The target is tail completion protein gp17 from Wohlfahrtiimonas chitiniclastica: MNQLIFNLFYQDDELKKLLTHKGMPQIFSGGLAPLDGALPYVTWQIISKVPTQTMGNQTKNNRSRIQFDIYSSDERQALQIQKLFNQRLERIGYVLRSAGPMREPETKHYRISQDVSFITGDLYE

The starting binder is an antibody Fv: VH: QVQLVQSGAEVKKPGASVKVSCKAFGYTSTFQLTHWVRQAPGQGLEWVGWINLDNGGTRYAQKFQGRVTMTRDTSISTAYMELSRLRSDDTAVYYCARWENILVVALDSWGQGTMVTVSS VL: DIQMTQSPSSVSASVGDRVTIACQASQYISSDVNWYQQRPGKAPQLLIYKASSLQSGVPSRFSGSGSGTDFTLTINSLQPEDFATYYCQQSLTLPFTFGGGTKLEIK

In silico complex, binder last:
């Protein structure tokens, strides 16, 4: 999953420009990424994996539902990251839901939350 | 090591519809988008759209929106592309294609092509 | 839509020659370019992906380079089987678009 996310989204030059801080990728697994206040950043979390059924009860593929959260101190930048992300996503899947930008009460940062769906192989070996 | 086999050539009159099939054989990829690309005689390649064989989701090039319908039958590993209201400039070879490695956004497996001729 | 402009439209060359084919995008596309070979009467075949990565099973005499808007495909030491039409394709955003093709003919 991490290699897939990096290859499809972080390796995009426009997204890489926005999501690199001091040479480090600002895209993290696990729903939350504790950072030294660096913005913007994105987190991703697998919400569900549903095996795709075939005749004969053999399953070689999964439909993955993944939550992406975009964080920025700048609402326009959050929307820019969302736009670039969705343009790359539509090559392989689609957005199931989107919420935001919403301003986090404690940090005053903007967050966009999206659930996305695309088919993946069994990447857990 | 997937093989894509398409239906045979079609001759149609303007205003008709055509439905081309693409059947996958062998061990298929972990990635189930089937793309359609066409090539007019002596000309370059043009992307038509894709279908997700698992859930039937589609994306079409705007040029074909409203005239193209992509469907699938997962029980026989087959994708279909139907193009309606045919006109002479729809004469082309229609290819189905996939990318088998999801880490690579590139069409690495192609069907043999289906010639569709639209003539009055 | 992103337009891909390919040059030359044709080239005549001999076995053993080196050939370079150029492709230019109408806007910035990073390294999201693929190259395909199409032999007469056959479907296209992937040669190069992500501007410079060689597809499995493709001979090392093929190479790709470039970033941004300007890309090249180079064929070193042409072989008889290399006489075909070559297409670049951007894969950054939908709709995917292809160059007009470069026909490589034997001299």
């Amino acid at each position: 999953m991490n290699q897939l996310i990096f290859n499809l989204f972080y390796q995009d030059d426009e997204l890489k420009k926005l999501l690199t801080h001091k040479g480090m990728p600002q895209i993290f697994s696990g729903g939350l990424a504790p950072l030294d206040g660096a913005l913007p950043y994105v987190t991703w979390q697998i919400i569900s994996k549903v095996p795709t059924q075939t005749m004969g009860n053999q399953t070689k593929n999964n439909r993955s539902r993944i939550q992406f959260d975009i964080y920025s101190s700048d609402e326009r930048q959050a929307l820019q990251i969302q736009k670039l992300f969705n343009q790359r996503l539509e090559r392989i899947g689609y957005v199931l839901r989107s919420a935001g930008p919403m301003r986090e009460p404690e940090t005053k940062h903007y967050r966009i939350s999206q659930d996305v769906s695309f088919i993946t192989g069994d990447l857990y070996e | 090591q997937v093989q894509l086999v398409q239906s045979g050539a079609e001759v149609k009159k303007p205003g008709a519809s055509v439905k081309v099939s693409c059947k996958a054989f062998g061990y298929t990829s972990t990635f189930q988008l089937t793309h359609w690309v066409r090539q007019a005689p002596g000309q370059g390649l043009e992307w038509v759209g894709w279908i997700n064989l698992d859930n039937g989701g589609t994306r079409y090039a705007q040029k074909f929106q409203g005239r193209v319908t992509m469907t699938r039958d997962t029980s026989i590993s087959t994708a279909y592309m139907e193009l309606s209201r045919l006109r002479s400039d729809d004469t082309a070879v229609y290819y189905c294609a996939r990318w088998e490695n999801i880490l690579v956004v590139a069409l690495d497996s192609w069907g043999q092509g289906t010639m569709v001729t639209v003539s009055s | 839509d992103i337009q891909m402009t390919q040059s030359p439209s044709s080239v005549s060359a001999s076995v053993g020659d080196r050939v370079t084919i150029a492709c230019q995008a109408s806007q910035y596309i990073s390294s999201d370019v693929n190259w395909y070979q199409q032999r007469p009467g056959k479907a296209p075949q992937l040669l190069i992906y992500k501007a410079s990565s060689l597809q499995s099973g493709v001979p090392s005499r093929f190479s790709g380079s470039g970033s941004g808007t300007d890309f090249t495909l180079t064929i070193n030491s042409l072989q008889p089987e290399d006489f075909a039409t070559y297409y670049c394709q951007q894969s950054l955003t939908l709709p995917f678009t292809f160059g007009g093709g470069t026909k490589l003919e034997i001299k």

Residues are numbered sequentially along each chain, not by an antibody scheme. Every structure and outcome here is computed, resting on how well a modelled interface is rated, and none is measured.

At the start, the heavy and light CDR3 loops meet around the target's helical Arg91, with its neighbours Glu90 and Ile92 also in contact. On one side, CDR-H2 reaches the target's strand residues Thr52, Arg63 and Ile119. On the other, CDR-L1 faces the target's acidic Asp12, Asp13 and Glu14.

## Heavy 33 and 103, light 30

Heavy Leu33 grazes target Arg91 and Ile92, heavy Leu103 rests against target Gln3 and Asn7, and light Ser30 hydrogen-bonds to target Asp13. What happens with heavy Leu33Trp, heavy Leu103Ser and light Ser30His?

Predicted binding is weaker. The variant cannot be placed reliably on the target, so its contacts are unknown. Crowding by the two larger side chains or lost packing at heavy 103 could be responsible.

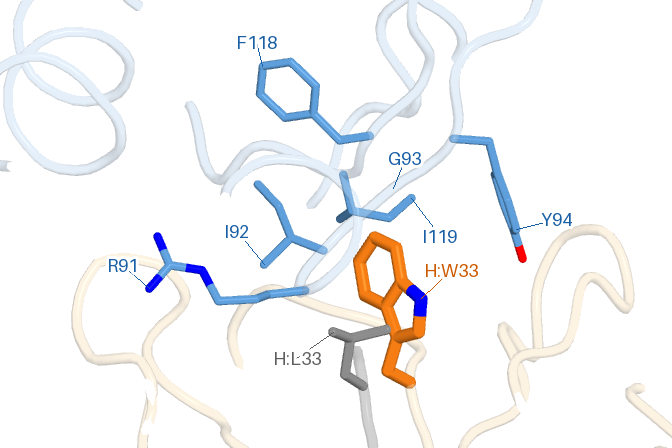
Heavy Leu33Trp, with the old side chain gray, the new one orange, and target residues including Arg91 and Ile92 blue. Each close-up shows one of several predicted models, with close polar atoms joined by dashes; the text follows the consensus of the predictions, so the two can differ.

## Heavy 104, light 30 and 32

Light Asp32 sits near a like charge, target Asp12, while light Ser30 bonds to target Asp13 and heavy Val104 has no lasting contact. How do heavy Val104Asn, light Ser30Lys and light Asp32Asn fare together?

They weaken predicted binding and leave the pose uncertain. A more positive loop ought to suit an acidic patch, so charge alone does not explain this. The serine's short hydrogen bond may matter more.

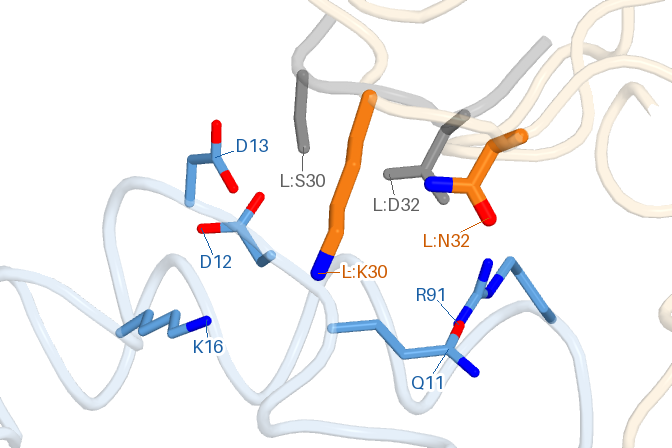
Light Ser30Lys and Asp32Asn with target Asp12, Asp13 and Lys16.

## Heavy 50 and 102

Heavy Trp50 brushes target Glu90, Arg91 and Gly93, and heavy Ile102 lies against target Leu4 and Thr120. What do heavy Trp50Arg and Ile102Trp do?

The variant is predicted to bind more weakly, and no dependable arrangement emerges. The new arginine may repel target Arg91, or tryptophan may be too bulky for the isoleucine's place.

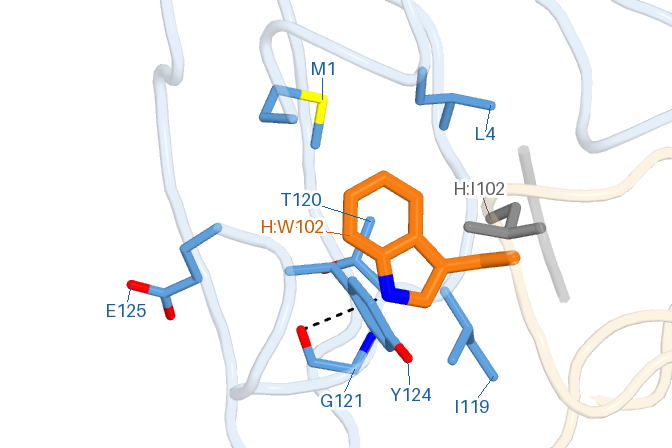
Heavy Ile102Trp with target Leu4, Thr120 and Tyr124.

## Heavy 32

Heavy Gln32 only just reaches target Asn61 and Ile119. Does heavy Gln32Leu make a difference?

Predicted binding is about the same, and the edit is not kept. Leucine does settle against target Ile119, but this hydrophobic contact apparently adds little.

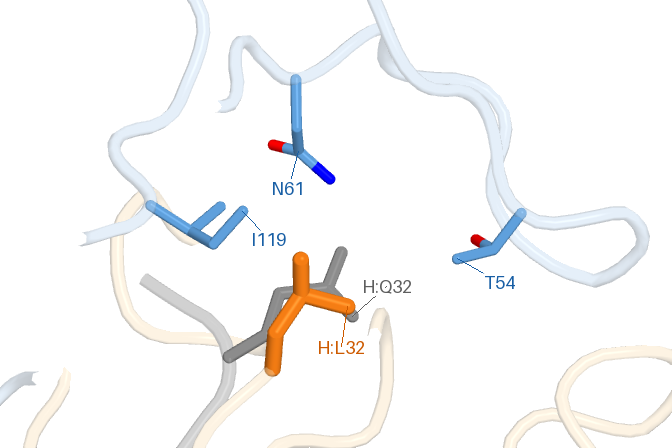
Heavy Gln32Leu with target Thr54, Asn61 and Ile119.

## Heavy 29 and 30

Heavy Ser29 has no consistent partner, and heavy Thr30 touches target Gly121. What comes of enlarging both, with heavy Ser29Ile and Thr30Tyr?

Little changes in predicted binding, so neither edit stays. The pose shifts, with heavy Ile29 against target Gly121 and heavy Tyr30 against target Ile119 and Thr120. Heavy Ile102 gains target Ile92 while heavy Asp54 loses target Thr52, so gains and losses may cancel.

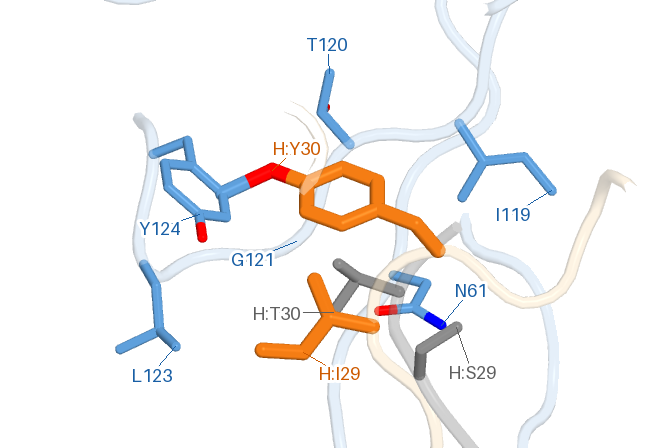
Heavy Ser29Ile and Thr30Tyr with target Ile119, Thr120 and Gly121, the old binder laid onto the new pose.

## Heavy 30 and 33

Heavy Thr30 meets target Gly121, and heavy Leu33 skims target Arg91 and Ile92. How does the interface respond to heavy Thr30Gln and Leu33Asp?

Weaker predicted binding results, without a trustworthy pose. Aspartate could in principle pair with the arginine, but burying a charge beside the hydrophobic isoleucine may cost more. The glutamine's share is unknown.

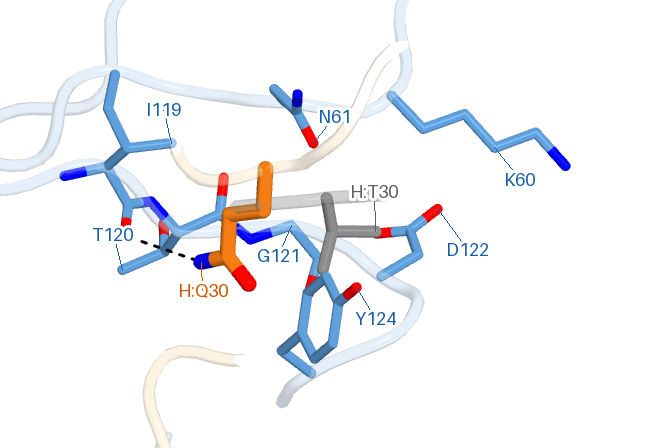
Heavy Thr30Gln with target Ile119, Thr120 and Gly121.

## Heavy 54, light 30

Heavy Asp54 forms a salt bridge with target Arg63 and touches target Thr52 and Ile119, while light Ser30 bonds to target Asp13. What follows from heavy Asp54Lys and light Ser30Thr?

Predicted binding weakens, and the antibody's placement is unresolved. Repulsion between the lysine and target Arg63 is a likely cause, though threonine's extra methyl group could contribute.

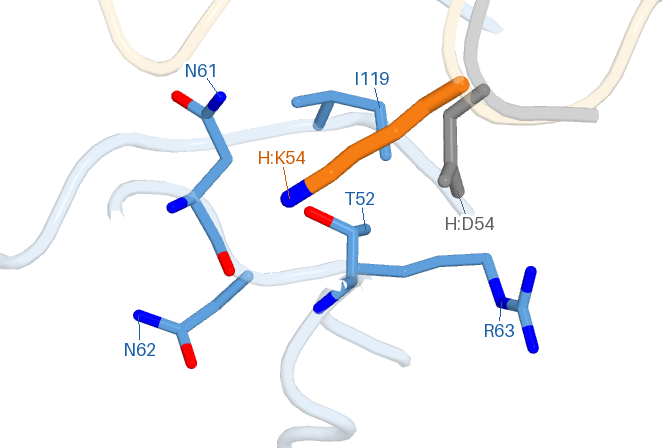
Heavy Asp54Lys with target Thr52, Arg63 and Ile119, the variant laid onto the earlier design's pose.

## Light 94

Light Leu94 leans on target Glu90. What does light Leu94Asp do alone?

This one edit is enough to weaken predicted binding. There is no reliable structure to inspect, but it probably trades a packing contact for repulsion between two carboxylates.

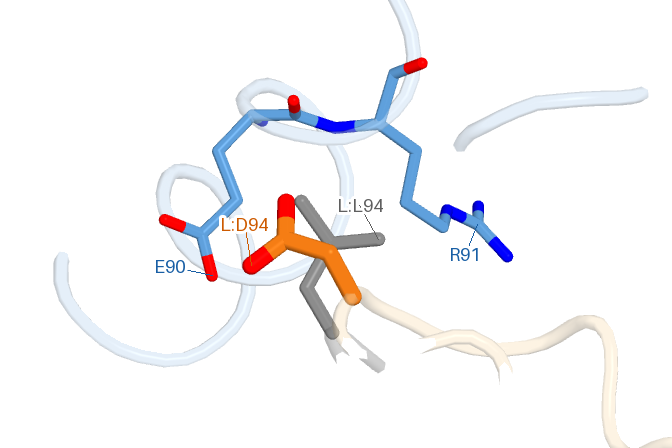
Light Leu94Asp with target Glu90 and Arg91, the variant laid onto the earlier design's pose.

## Heavy 33 and 54

Heavy Leu33 lies at the edge of target Arg91 and Ile92, and heavy Asp54 pairs with target Arg63. Do the conservative edits heavy Leu33Ile and Asp54Glu matter?

Predicted binding holds roughly level, and the start remains the best design so far. Heavy Ile33 sits against target Ile92, while heavy Glu54 loses the salt bridge and merely grazes target Ile119. Either that bridge is dispensable or the new packing makes up for it.

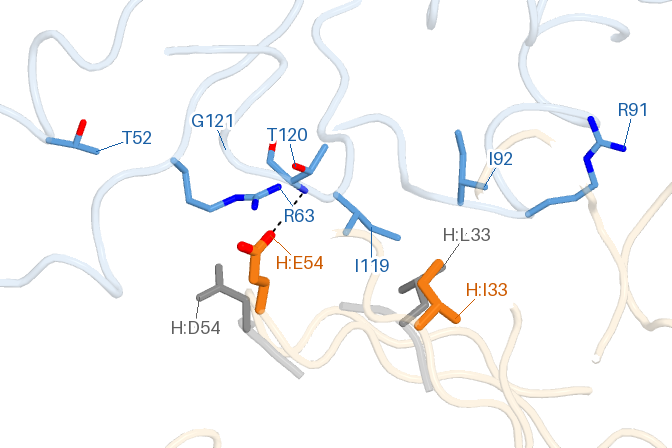
Heavy Leu33Ile and Asp54Glu with target Arg63, Ile92 and Ile119.

## Heavy 99, light 93

Heavy Trp99 lies against target Arg91 and Ile92, and light Thr93 makes glancing contact with target Gln87, Glu90 and Arg91. Where do heavy Trp99Tyr and light Thr93Lys lead?

Predicted binding is stronger, and this becomes the best design so far. Heavy Tyr99 hydrogen-bonds to the backbone of target Arg91, and light Lys93 rests on target Gln87. The pose shifts, bringing heavy Ile102 onto target Ile92 and heavy Ser77 onto target Met55, while heavy Asp54 leaves target Thr52. A smaller ring tipped with a hydroxyl may fit this helix better, but neither edit is tested alone.

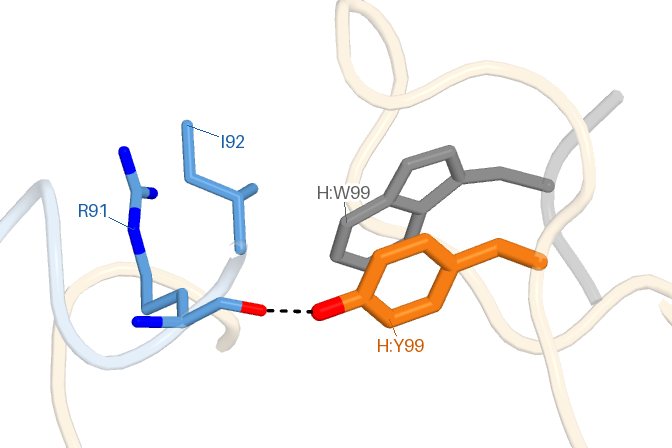
Heavy Trp99Tyr with target Arg91 and Ile92.

## Heavy 52

In the new pose, heavy Asn52 only brushes target Tyr94. What is the effect of heavy Asn52Asp?

It strengthens predicted binding and is carried forward. Heavy Asp52 forms a salt bridge with target Arg63, and heavy Asp54 now presses against that arginine too. Since asparagine and aspartate have nearly the same shape, charge is the likely reason.

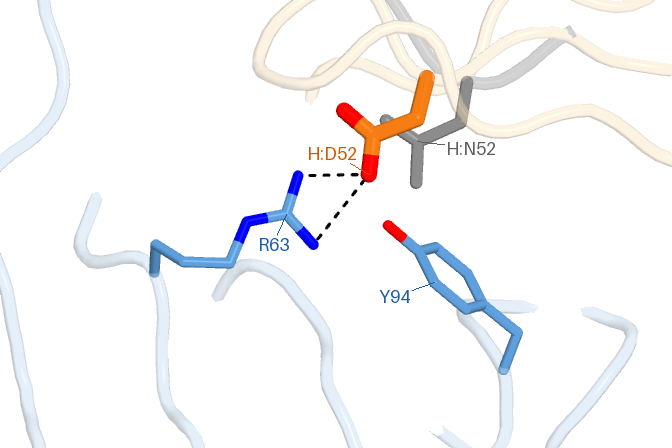
Heavy Asn52Asp with target Arg63 and Tyr94.

## Heavy 57

Heavy Gly57 makes no persistent contact with the target. What does heavy Gly57Pro change?

Predicted binding is essentially unchanged, so the best design so far stands. The proline meets target Tyr94, but heavy Asn55 loses its packing against that ring, and a few contacts change elsewhere. One contact may simply replace another.

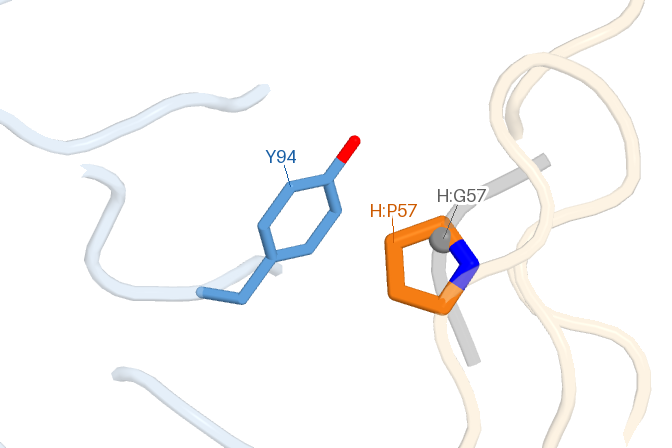
Heavy Gly57Pro with target Tyr94.

## Heavy 55, light 30 and 96

Heavy Asn55 touches and hydrogen-bonds to target Tyr94, light Ser30 bonds to target Asp13, and light Phe96 lies against target Arg91. What about heavy Asn55Tyr, light Ser30Tyr and light Phe96Tyr?

Predicted binding is far weaker, and the edits are dropped. Heavy Tyr55 contacts target Arg63 and Tyr94, light Tyr30 contacts target Asp13, and light Tyr96 stays on target Arg91. Yet both hydrogen bonds disappear, and heavy Leu103 loses target Leu8. Bulk seems a poor substitute for those polar contacts, although the loss cannot be assigned to one edit.

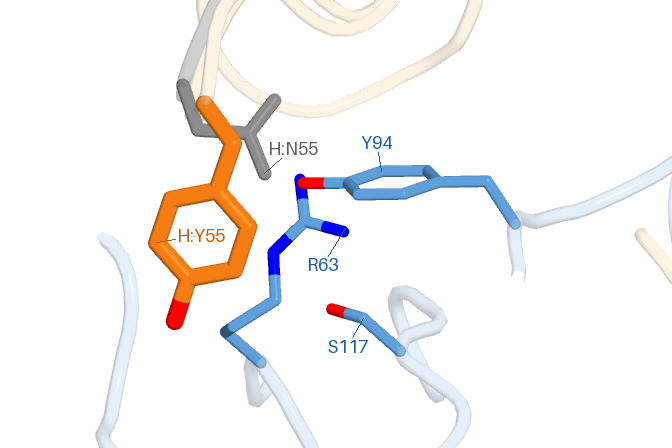
Heavy Asn55Tyr with target Arg63, Tyr94 and Ser117.

## Heavy 55, 57 and 107

Heavy Asn55 bonds to target Tyr94, while heavy Gly57 and Leu107 have no regular target partner. How do heavy Asn55Asp, Gly57Pro and Leu107Phe turn out?

Together they give stronger predicted binding, and all three are kept. Heavy Asp55 retains the hydrogen bond and adds a salt bridge to target Arg63. Heavy Pro57 lies on target Tyr94, heavy Gln32 gains target Ile119, and heavy Phe107 still lacks a stable contact. With proline alone making little difference, the new charge is a plausible explanation, but the phenylalanine or a joint effect cannot be excluded.

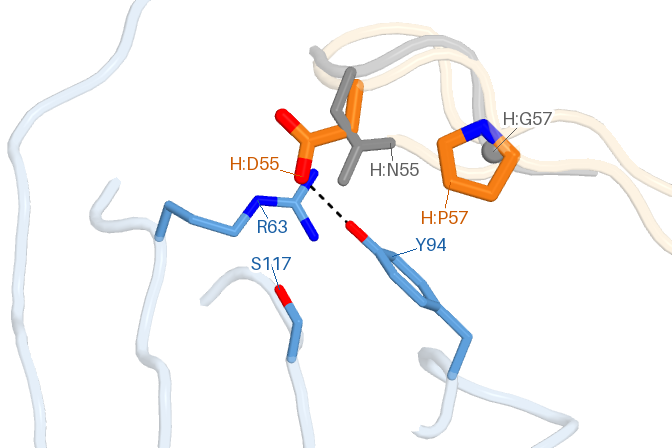
Heavy Asn55Asp and Gly57Pro with target Arg63, Tyr94 and Ser117.

## What the target wants

That last variant is the best overall, with a confidently modelled interface and far stronger predicted binding than the start. It carries heavy Asn52Asp, Asn55Asp, Gly57Pro, Trp99Tyr and Leu107Phe, plus light Thr93Lys.

Its sequence is: VH: QVQLVQSGAEVKKPGASVKVSCKAFGYTSTFQLTHWVRQAPGQGLEWVGWIDLDDGPTRYAQKFQGRVTMTRDTSISTAYMELSRLRSDDTAVYYCARYENILVVAFDSWGQGTMVTVSS VL: DIQMTQSPSSVSASVGDRVTIACQASQYISSDVNWYQQRPGKAPQLLIYKASSLQSGVPSRFSGSGSGTDFTLTINSLQPEDFATYYCQQSLKLPFTFGGGTKLEIK

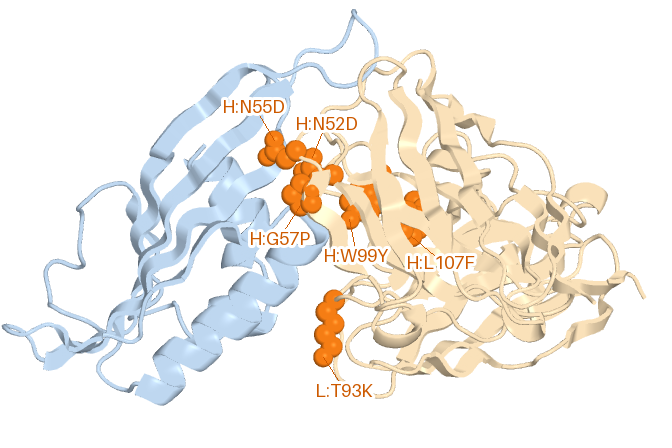
The whole final complex, with the target pale blue, the binder pale orange and the side chains that differ from the start as orange spheres.

The predictions favor short acidic side chains around target Arg63. Aspartates at heavy 52, 54 and 55 all pair with it, and the evidence is clearest for heavy 52. Next to them, target Tyr94 takes a hydrogen bond from heavy Asp55 and packing from heavy Pro57.

At the target's Arg91 helix, they favor backbone hydrogen bonds from heavy Tyr99, heavy Trp50 and light Ser91, surrounded by nonpolar contacts from heavy Leu33, Ile102 and Val105 and light Leu92, Leu94 and Phe96. Heavy Arg59 pairs with target Glu90, and light Lys93 reaches target Gln87. Further out, heavy Leu103 covers target Leu4 and Leu8, while light Tyr28 and Ser30 hydrogen-bond to target Asp13.

The predictions disfavor aspartate at light 94. Less certainly, because these edits come in groups, they also disfavor positive charge at heavy 50 or 54, tryptophan at heavy 33 or 102, aspartate at heavy 33, tyrosine at heavy 55 and replacing light Ser30. Extra packing alone does little for predicted binding here, and the gains come with added salt bridges and hydrogen bonds.